# Mutating a minibinder against ClpS

The target is the bacterial ATP-dependent Clp protease adapter protein ClpS.

Target sequence: MSVCTTSFLADFSMVTRLADVYSMASAPTVTPDRVNQVTRKTYPNYKVIVLNDDFNTFQHVAECLMKYIPGMSGDLAWDLTNQVHHEGQAIVWTGPQEQAELYHQQLRRAGLTMAPLEAA

Starting binder: SAVIAEMIQLNLQIGYATTALVAEVEDKNSKLSKKERKKKQNKMAKKIEKLMAKYDKAAEKVKGVKSLALDVLHKFRRSAKRLLKELKREIN

Predicted starting complex, target first:
Amino acid sequence: MSVCTTSFLADFSMVTRLADVYSMASAPTVTPDRVNQVTRKTYPNYKVIVLNDDFNTFQHVAECLMKYIPGMSGDLAWDLTNQVHHEGQAIVWTGPQEQAELYHQQLRRAGLTMAPLEAA
Amino acid sequence: SAVIAEMIQLNLQIGYATTALVAEVEDKNSKLSKKERKKKQNKMAKKIEKLMAKYDKAAEKVKGVKSLALDVLHKFRRSAKRLLKELKREIN
């Protein structure tokens, strides 16, 4: 891994921390901290994140979500596809590492642009 | 500040998009042709450049402002530019 990639990842981690601070400062703090603490200690979840690109049609993105993500309704798939287009990214599934790796791989092989898997 | 929040969102998008381009450049198991991969990678790089331009436009609104948040944001923006330049060389 190049020196440029190493610096990039380190600096990006600081941006994500800054984003967390801004989200906490601007959102109500009534989120159940105790539930979040217990969840973190028992099972680390992974986020499957689709990124915006100009290569895939909206229809293809939505169809891939419906095909590969369990429980994905057509309405939700279109909402997430619009979110990807307008906000640059969307979390399309969260759960155990092995399942997240499978869905990530399937969506990537279908041609979608995917962020690397992140622990939740 | 609304401008700093905008810059954070743009840098998140840049970070995820650039990370995805790294993965795409390094993917040895792609079923796309070499020509199709190069076209996809170049489009991904162009998207990142557009996001960087939006960031730079927002940054003009806070030109001369000193804060820890802006230091973090600007430092990442520079690291992303250096990495994108490296990736564009590898795509060719």

All structures and binding effects described here are computational predictions, with no experimental measurement behind them.

## Helices 3 and 1 along the target's N-terminal region

The first mutant combines K75N, R82K and E86R in binder helix 3, and predicted binding is reduced relative to the starting design, our initial reference. Asn75 replaces a salt bridge to target Asp11 with a neutral hydrogen bond. Arg86 only grazes target Ser2 and Cys4, where glutamate made a hydrogen bond and a packing contact, and position 82 loses a marginal touch on Cys4. Weaker polar anchoring is a plausible cause.

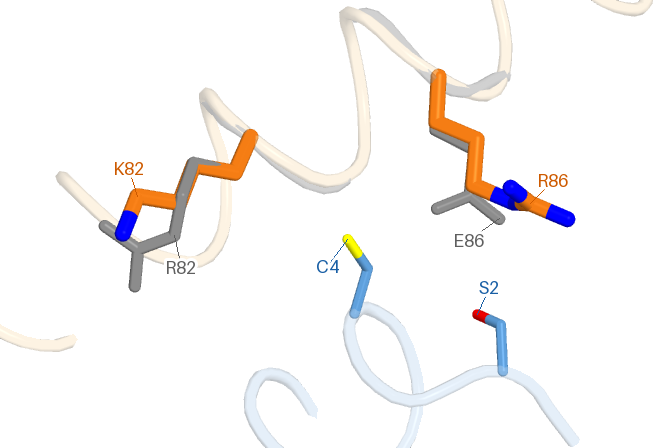
E86R and R82K near target Ser2 and Cys4, with the old binder laid onto the new pose; in close-ups, old side chains are gray, new ones orange and target residues blue. These views use one predicted model apiece and draw its polar contacts as dashes; the text follows the consensus of the predictions, so the two can differ.

L12R with A69E is predicted to be deleterious. In helix 1, Leu12 lies against target Phe12, Val15, Thr16 and Ala19, whereas arginine keeps only Ala19. Glu69 in helix 3 reaches target Tyr22 as well as Leu18, but both mutations bring charge to a largely nonpolar surface, which probably suits it poorly.

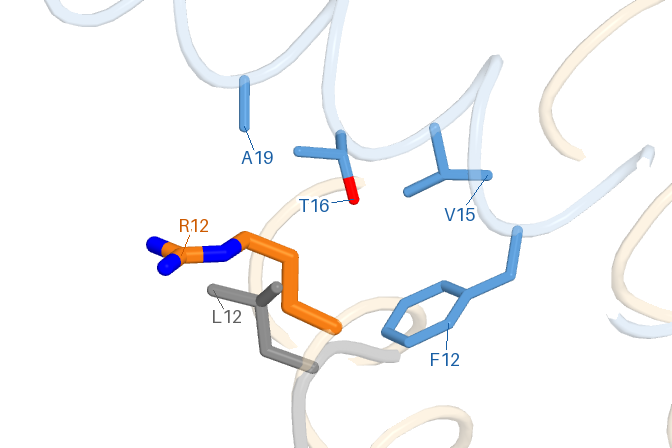
L12R with target Phe12, Val15, Thr16 and Ala19.

## Helix 1 at the target's sheet, and the loop that follows

The mutant carrying Y16R and A17M outperforms the reference in silico. Tyr16 rested against target Phe12, Leu51 and Gln89. Arginine gives up Phe12, but reaches Ala115, hydrogen-bonds to Gln89 and forms a salt bridge with Glu118, despite the like charge of target Lys47 nearby. Met17 settles against Leu51, which alanine hardly reached. Either mutation could contribute, and both are carried forward in the new reference.

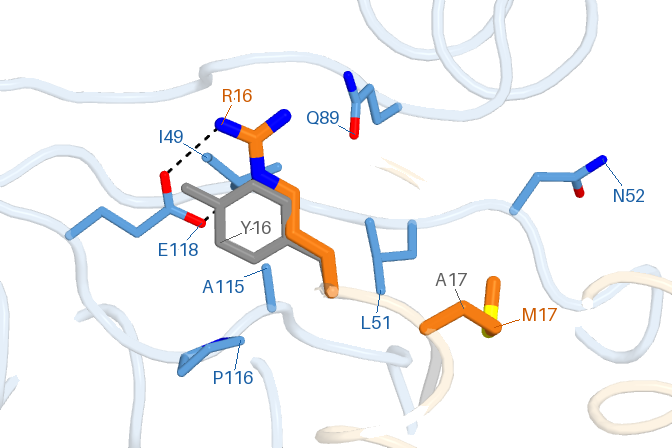
Y16R and A17M among target Ile49, Leu51, Asn52, Gln89, Ala115, Pro116 and Glu118.

Pairing D27R with E86K is predicted to diminish binding. Asp27, in the loop after helix 1, forms a salt bridge with target Arg108, and arginine there sets like charges side by side. Lys86 touches target Cys4 but loses the hydrogen bond to Ser2, as Arg86 did. Binder Lys40 and Lys43 also lose their hydrogen bonds to the target backbone.

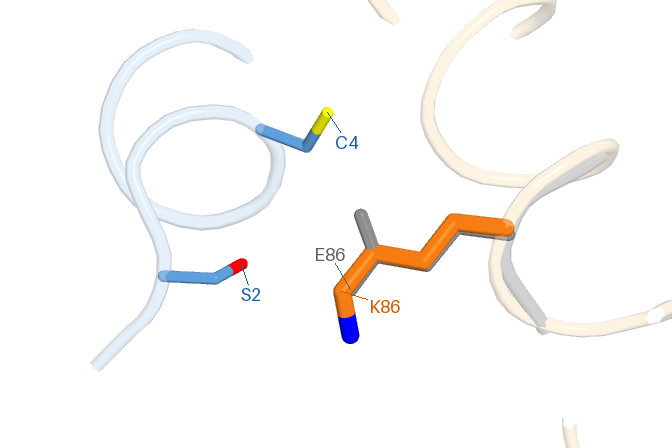
E86K beside target Ser2 and Cys4.

With I8L and L32P, the design is expected to be a weaker binder. Leu8 meets the same target residues as isoleucine: Leu18, Ala19 and Tyr22. Pro32, however, gives up the loop's contact with target Phe55, and binder Lys43 loses its hydrogen bond to the Asp54 backbone. Proline may reshape the loop, though the two mutations are not separated.

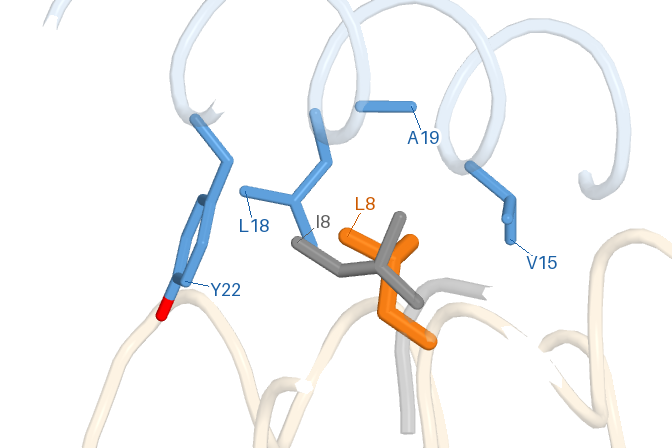
I8L with target Val15, Leu18, Ala19 and Tyr22.

Predicted binding is reduced when R16Q, T18V and K40L are combined. Gln16, shorter and uncharged, loses the links to target Gln89 and Glu118 and only brushes Phe12 and Tyr43. Val18 stays against target Phe8. In helix 2, Leu40 cannot hydrogen-bond to the target's Gly111 backbone as lysine did, and it leaves Phe55 for Glu98 as the binder shifts position.

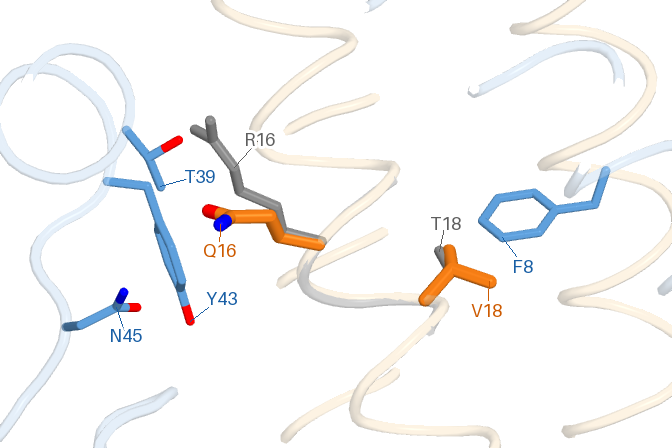
R16Q and T18V with target Phe8, Thr39, Tyr43 and Asn45, the old binder laid onto the new pose.

R16E with V22I underperforms in silico. Glu16 keeps none of arginine's contacts and merely skims target Phe12; an acid is presumably unwelcome near target Glu118. Ile22 gains a contact with target Phe8 that valine lacked, while binder Lys47 loses its hold on target Asn52, Asp53 and Asp54.

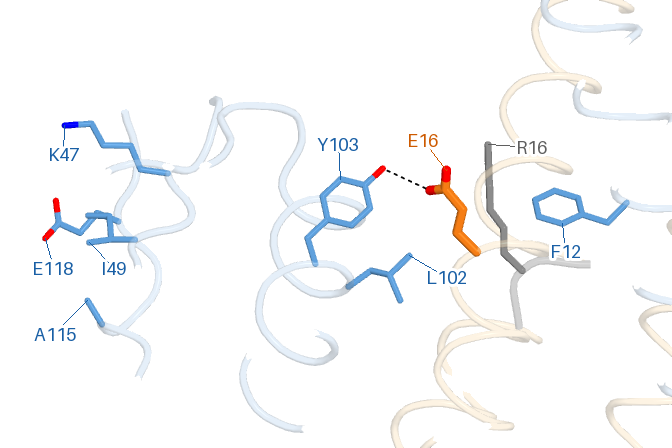
R16E with target Phe12, Lys47, Ile49, Leu102, Tyr103, Ala115 and Glu118.

## The hydrophobic face and the helix 2 contacts

The I8V and L12F mutant is expected to be a much weaker binder. Val8 retains isoleucine's partners, while Phe12 loses the contact leucine had with target Val15. The binding pose moves, and binder Arg16 parts from target Leu51 and Gln89. A rigid ring at 12, a shorter side chain at 8, or both may change how the helix seats.

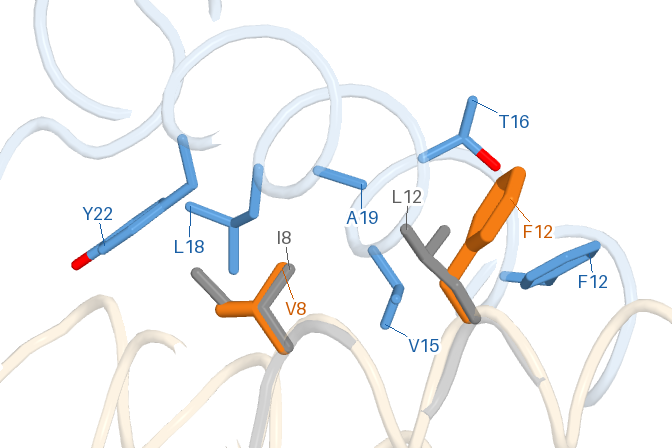
L12F and I8V with target Phe12, Val15, Thr16, Leu18, Ala19 and Tyr22, the old binder laid onto the new pose.

Together, N11Q and K40G are predicted to be strongly deleterious. Position 11 in helix 1 only grazes target Phe12 and Val15, before and after. Gly40 loses both the Phe55 contact and the hydrogen bond to target Gly111, and glycine may also loosen helix 2. The binder shifts, with Arg16 again leaving target Leu51 and Gln89.

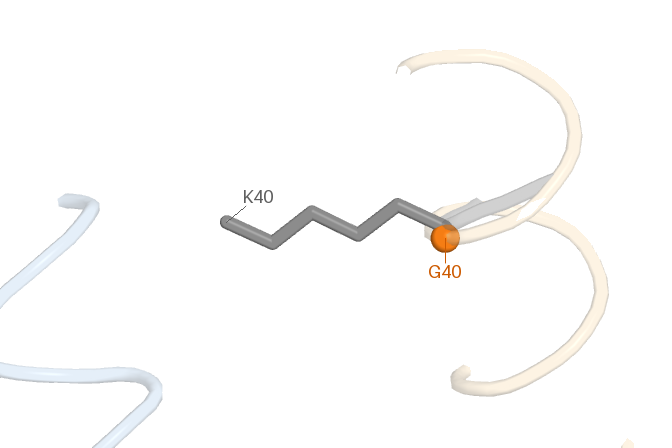
K40G, with the old binder laid onto the new pose and no target residue close enough to draw.

E26P, K40W and F76H sharply reduce predicted binding. The complex cannot be modelled reliably, so only the old contacts offer clues. Glu26 has no stable partner, but proline could disturb the end of helix 1. Tryptophan removes the amine that bonds to target Gly111, and histidine puts a smaller, polar ring where Phe76 meets target Phe8, Asp11, Phe12 and Val15.

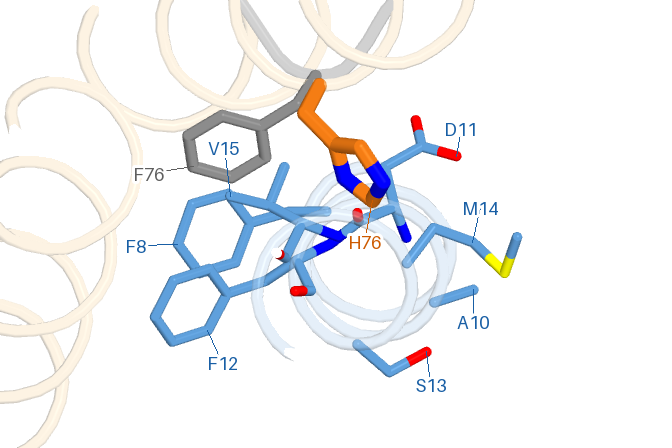
F76H with target Phe8 and Ala10 through Val15, the mutant laid onto the earlier design's pose.

The combination of K40R, A69L and L83Q is predicted to diminish binding. Arg40 keeps target Phe55 but hydrogen-bonds to Thr113 instead of Gly111. Leu69 adds target Tyr22, and Gln83 keeps leucine's neighbours, target Cys4, Thr5 and Phe8, while hydrogen-bonding to Thr5. Elsewhere, binder Ile8, Leu12 and Leu32 lose target Leu18, Phe12 and Phe55 respectively, which may outweigh the new contacts.

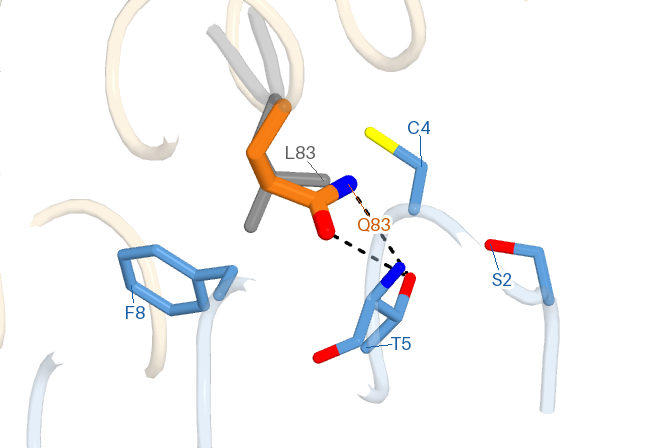
L83Q with target Ser2, Cys4, Thr5 and Phe8.

## The ends of helix 1 and the length of helix 3

A mutant with I4V, A23G and D27Y falls far below the reference in silico. Val4 still meets target Tyr22, but both links to target Arg108 disappear: the backbone hydrogen bond from Ala23 and the salt bridge from Asp27. The pose changes, and binder Arg16 loses target Gln89 and Ala115. This suggests that Arg108 helps hold helix 1 in register.

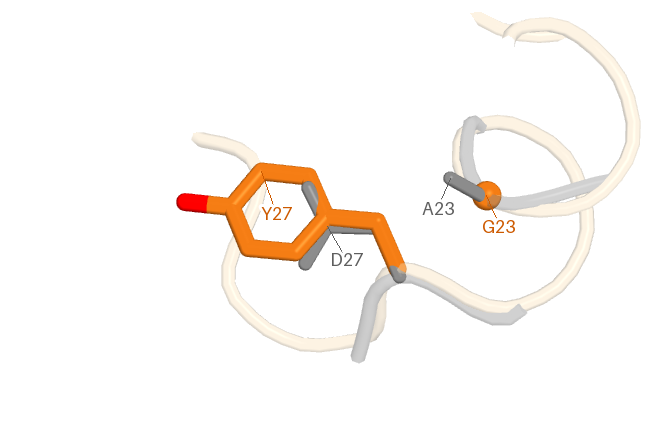
D27Y and A23G, with the old binder laid onto the new pose and no target residue near enough to show.

K43R with L83F is expected to give a weaker binder. Arg43 in helix 2 fails to reproduce lysine's hydrogen bond to the target's Asp54 backbone, while Phe83 touches the same target residues as leucine. Binder Arg16 also loses target Leu51 and Gln89, a distant effect that the local contacts do not explain.

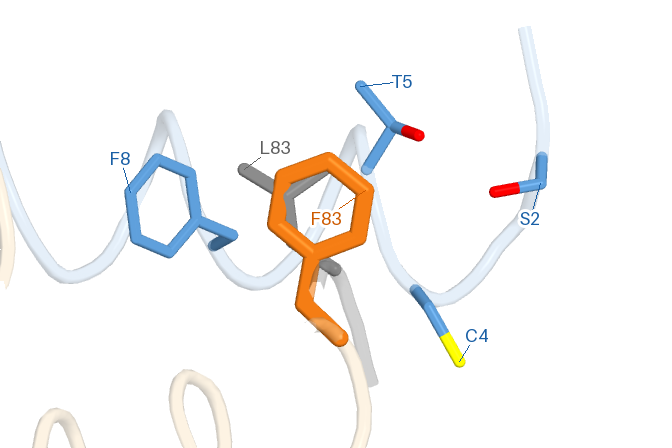
L83F with target Ser2, Cys4, Thr5 and Phe8.

The trio Q13R, V72L and F76Y is predicted to boost binding. Arg13, like glutamine, sits at the fringe of target Glu87 and Gln89. Leu72 keeps target Met14 but drops Val15 and Leu18, and Tyr76 retains all of phenylalanine's partners. Binder Arg16, Thr19 and Val22 gain target Phe12, Leu9 and Thr5 respectively, although other contacts lapse, including Lys75 against target Asp11. The mutated sites do not explain the gain, which may reflect subtly different seating. All three mutations pass into the new reference.

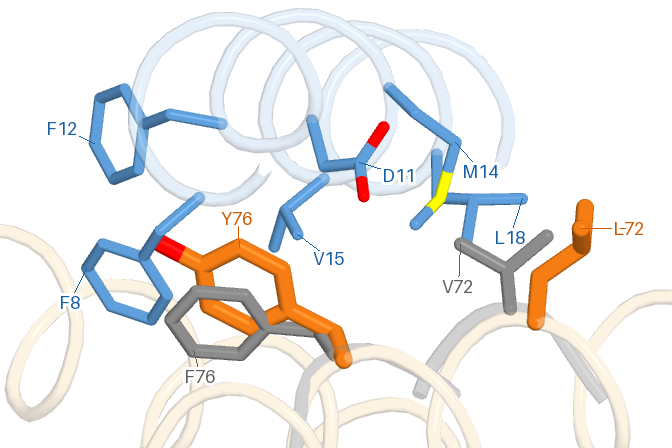
F76Y and V72L with target Phe8, Asp11, Phe12, Met14, Val15 and Leu18.

G15D with E24D, both in helix 1, greatly reduces predicted binding. No dependable pose emerges. Gly15 lies just off target Phe8 and Phe12, so aspartate probably forces bulk and charge into a tight aromatic spot. Glu24 has only a slight contact with target Arg108, making its shortening the less likely cause.

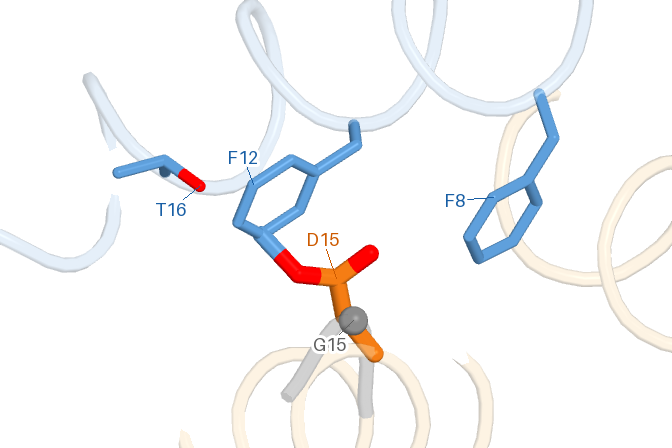
G15D beside target Phe8, Phe12 and Thr16.

R13D, V22T and S79E together are predicted to be highly deleterious. Again the binder cannot be placed with confidence. Asp13 would bring negative charge toward target Glu87, and Thr22 makes the contact with target Thr5 more polar. Glu79 replaces a small serine beside target Phe8 and could repel nearby Asp11. Their separate effects are unknown.

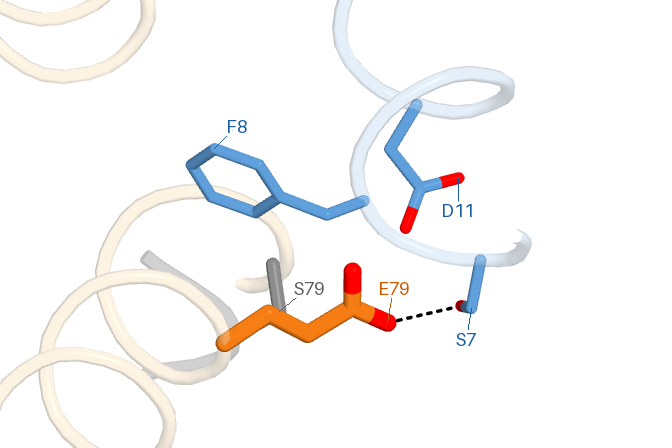
S79E near target Ser7, Phe8 and Asp11.

The mutant bearing K47E, Y76F and L83M is expected to bind far more weakly. Binder Lys47 lies along target Asn52, Asp53 and Asp54, forming a salt bridge with Asp54, and glutamate loses all of this. Phe76 keeps tyrosine's partners and Met83 adds target Cys4, but the recently gained contacts of binder Arg16, Thr19 and Val22 vanish. Charge reversal beside two aspartates is the likeliest cause, since phenylalanine at 76 served in earlier references.

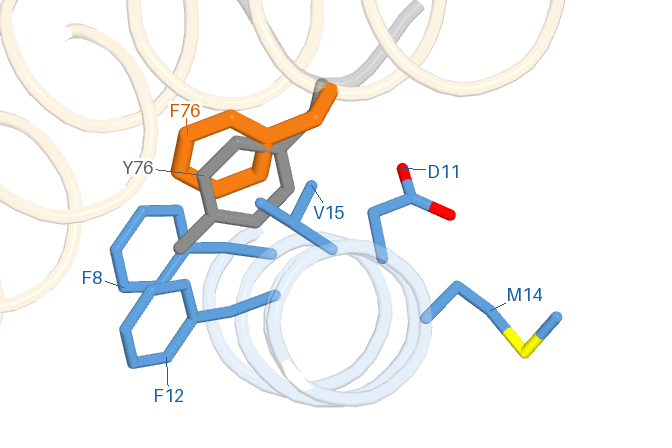
Y76F with target Phe8, Asp11, Phe12, Met14 and Val15.

## The whole interface

The best design carries Q13R, Y16R, A17M, V72L and F76Y. Its interface is modelled with confidence, and its predicted binding is much improved over the start.

Final binder: SAVIAEMIQLNLRIGRMTTALVAEVEDKNSKLSKKERKKKQNKMAKKIEKLMAKYDKAAEKVKGVKSLALDLLHKYRRSAKRLLKELKREIN

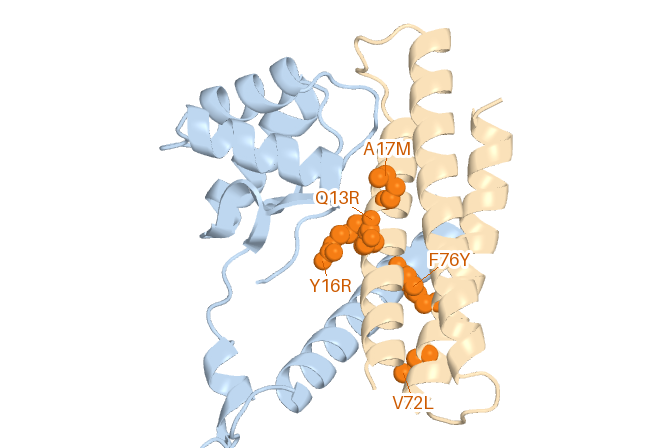
The final complex, with the target pale blue, the binder pale orange and side chains that differ from the start as orange spheres.

Because mutations always came in groups, preferences at single positions are inferences. Along the target's N-terminal helix, from Thr5 to Tyr22, the predictions favor a largely nonpolar binder face: Ile4, Ile8, Leu12 and Leu83, with tyrosine or phenylalanine at 76 and small residues at 15 and 79. At the target's sheet they favor a long, positive side chain at 16, where arginine reaches Gln89 and Glu118, accompanied by Met17 against Leu51.

Around the rim, the predictions favor complementary polar groups. Binder Asp27 and the Ala23 backbone hold target Arg108, and Glu86 bonds to target Ser2. Binder Lys40, Lys43 and Lys47 face the target's acidic Asp53 and Asp54, with Lys40 also bonding to the Gly111 backbone and joining Leu32 against Phe55.

The predictions disfavor reversing these charges, adding charge or bulk to the close-fitting hydrophobic face, and replacing Lys40, even with arginine. Proline near the loop after helix 1 also appears only in mutants with reduced predicted binding. An added local contact is not enough in these models when anchors elsewhere are lost.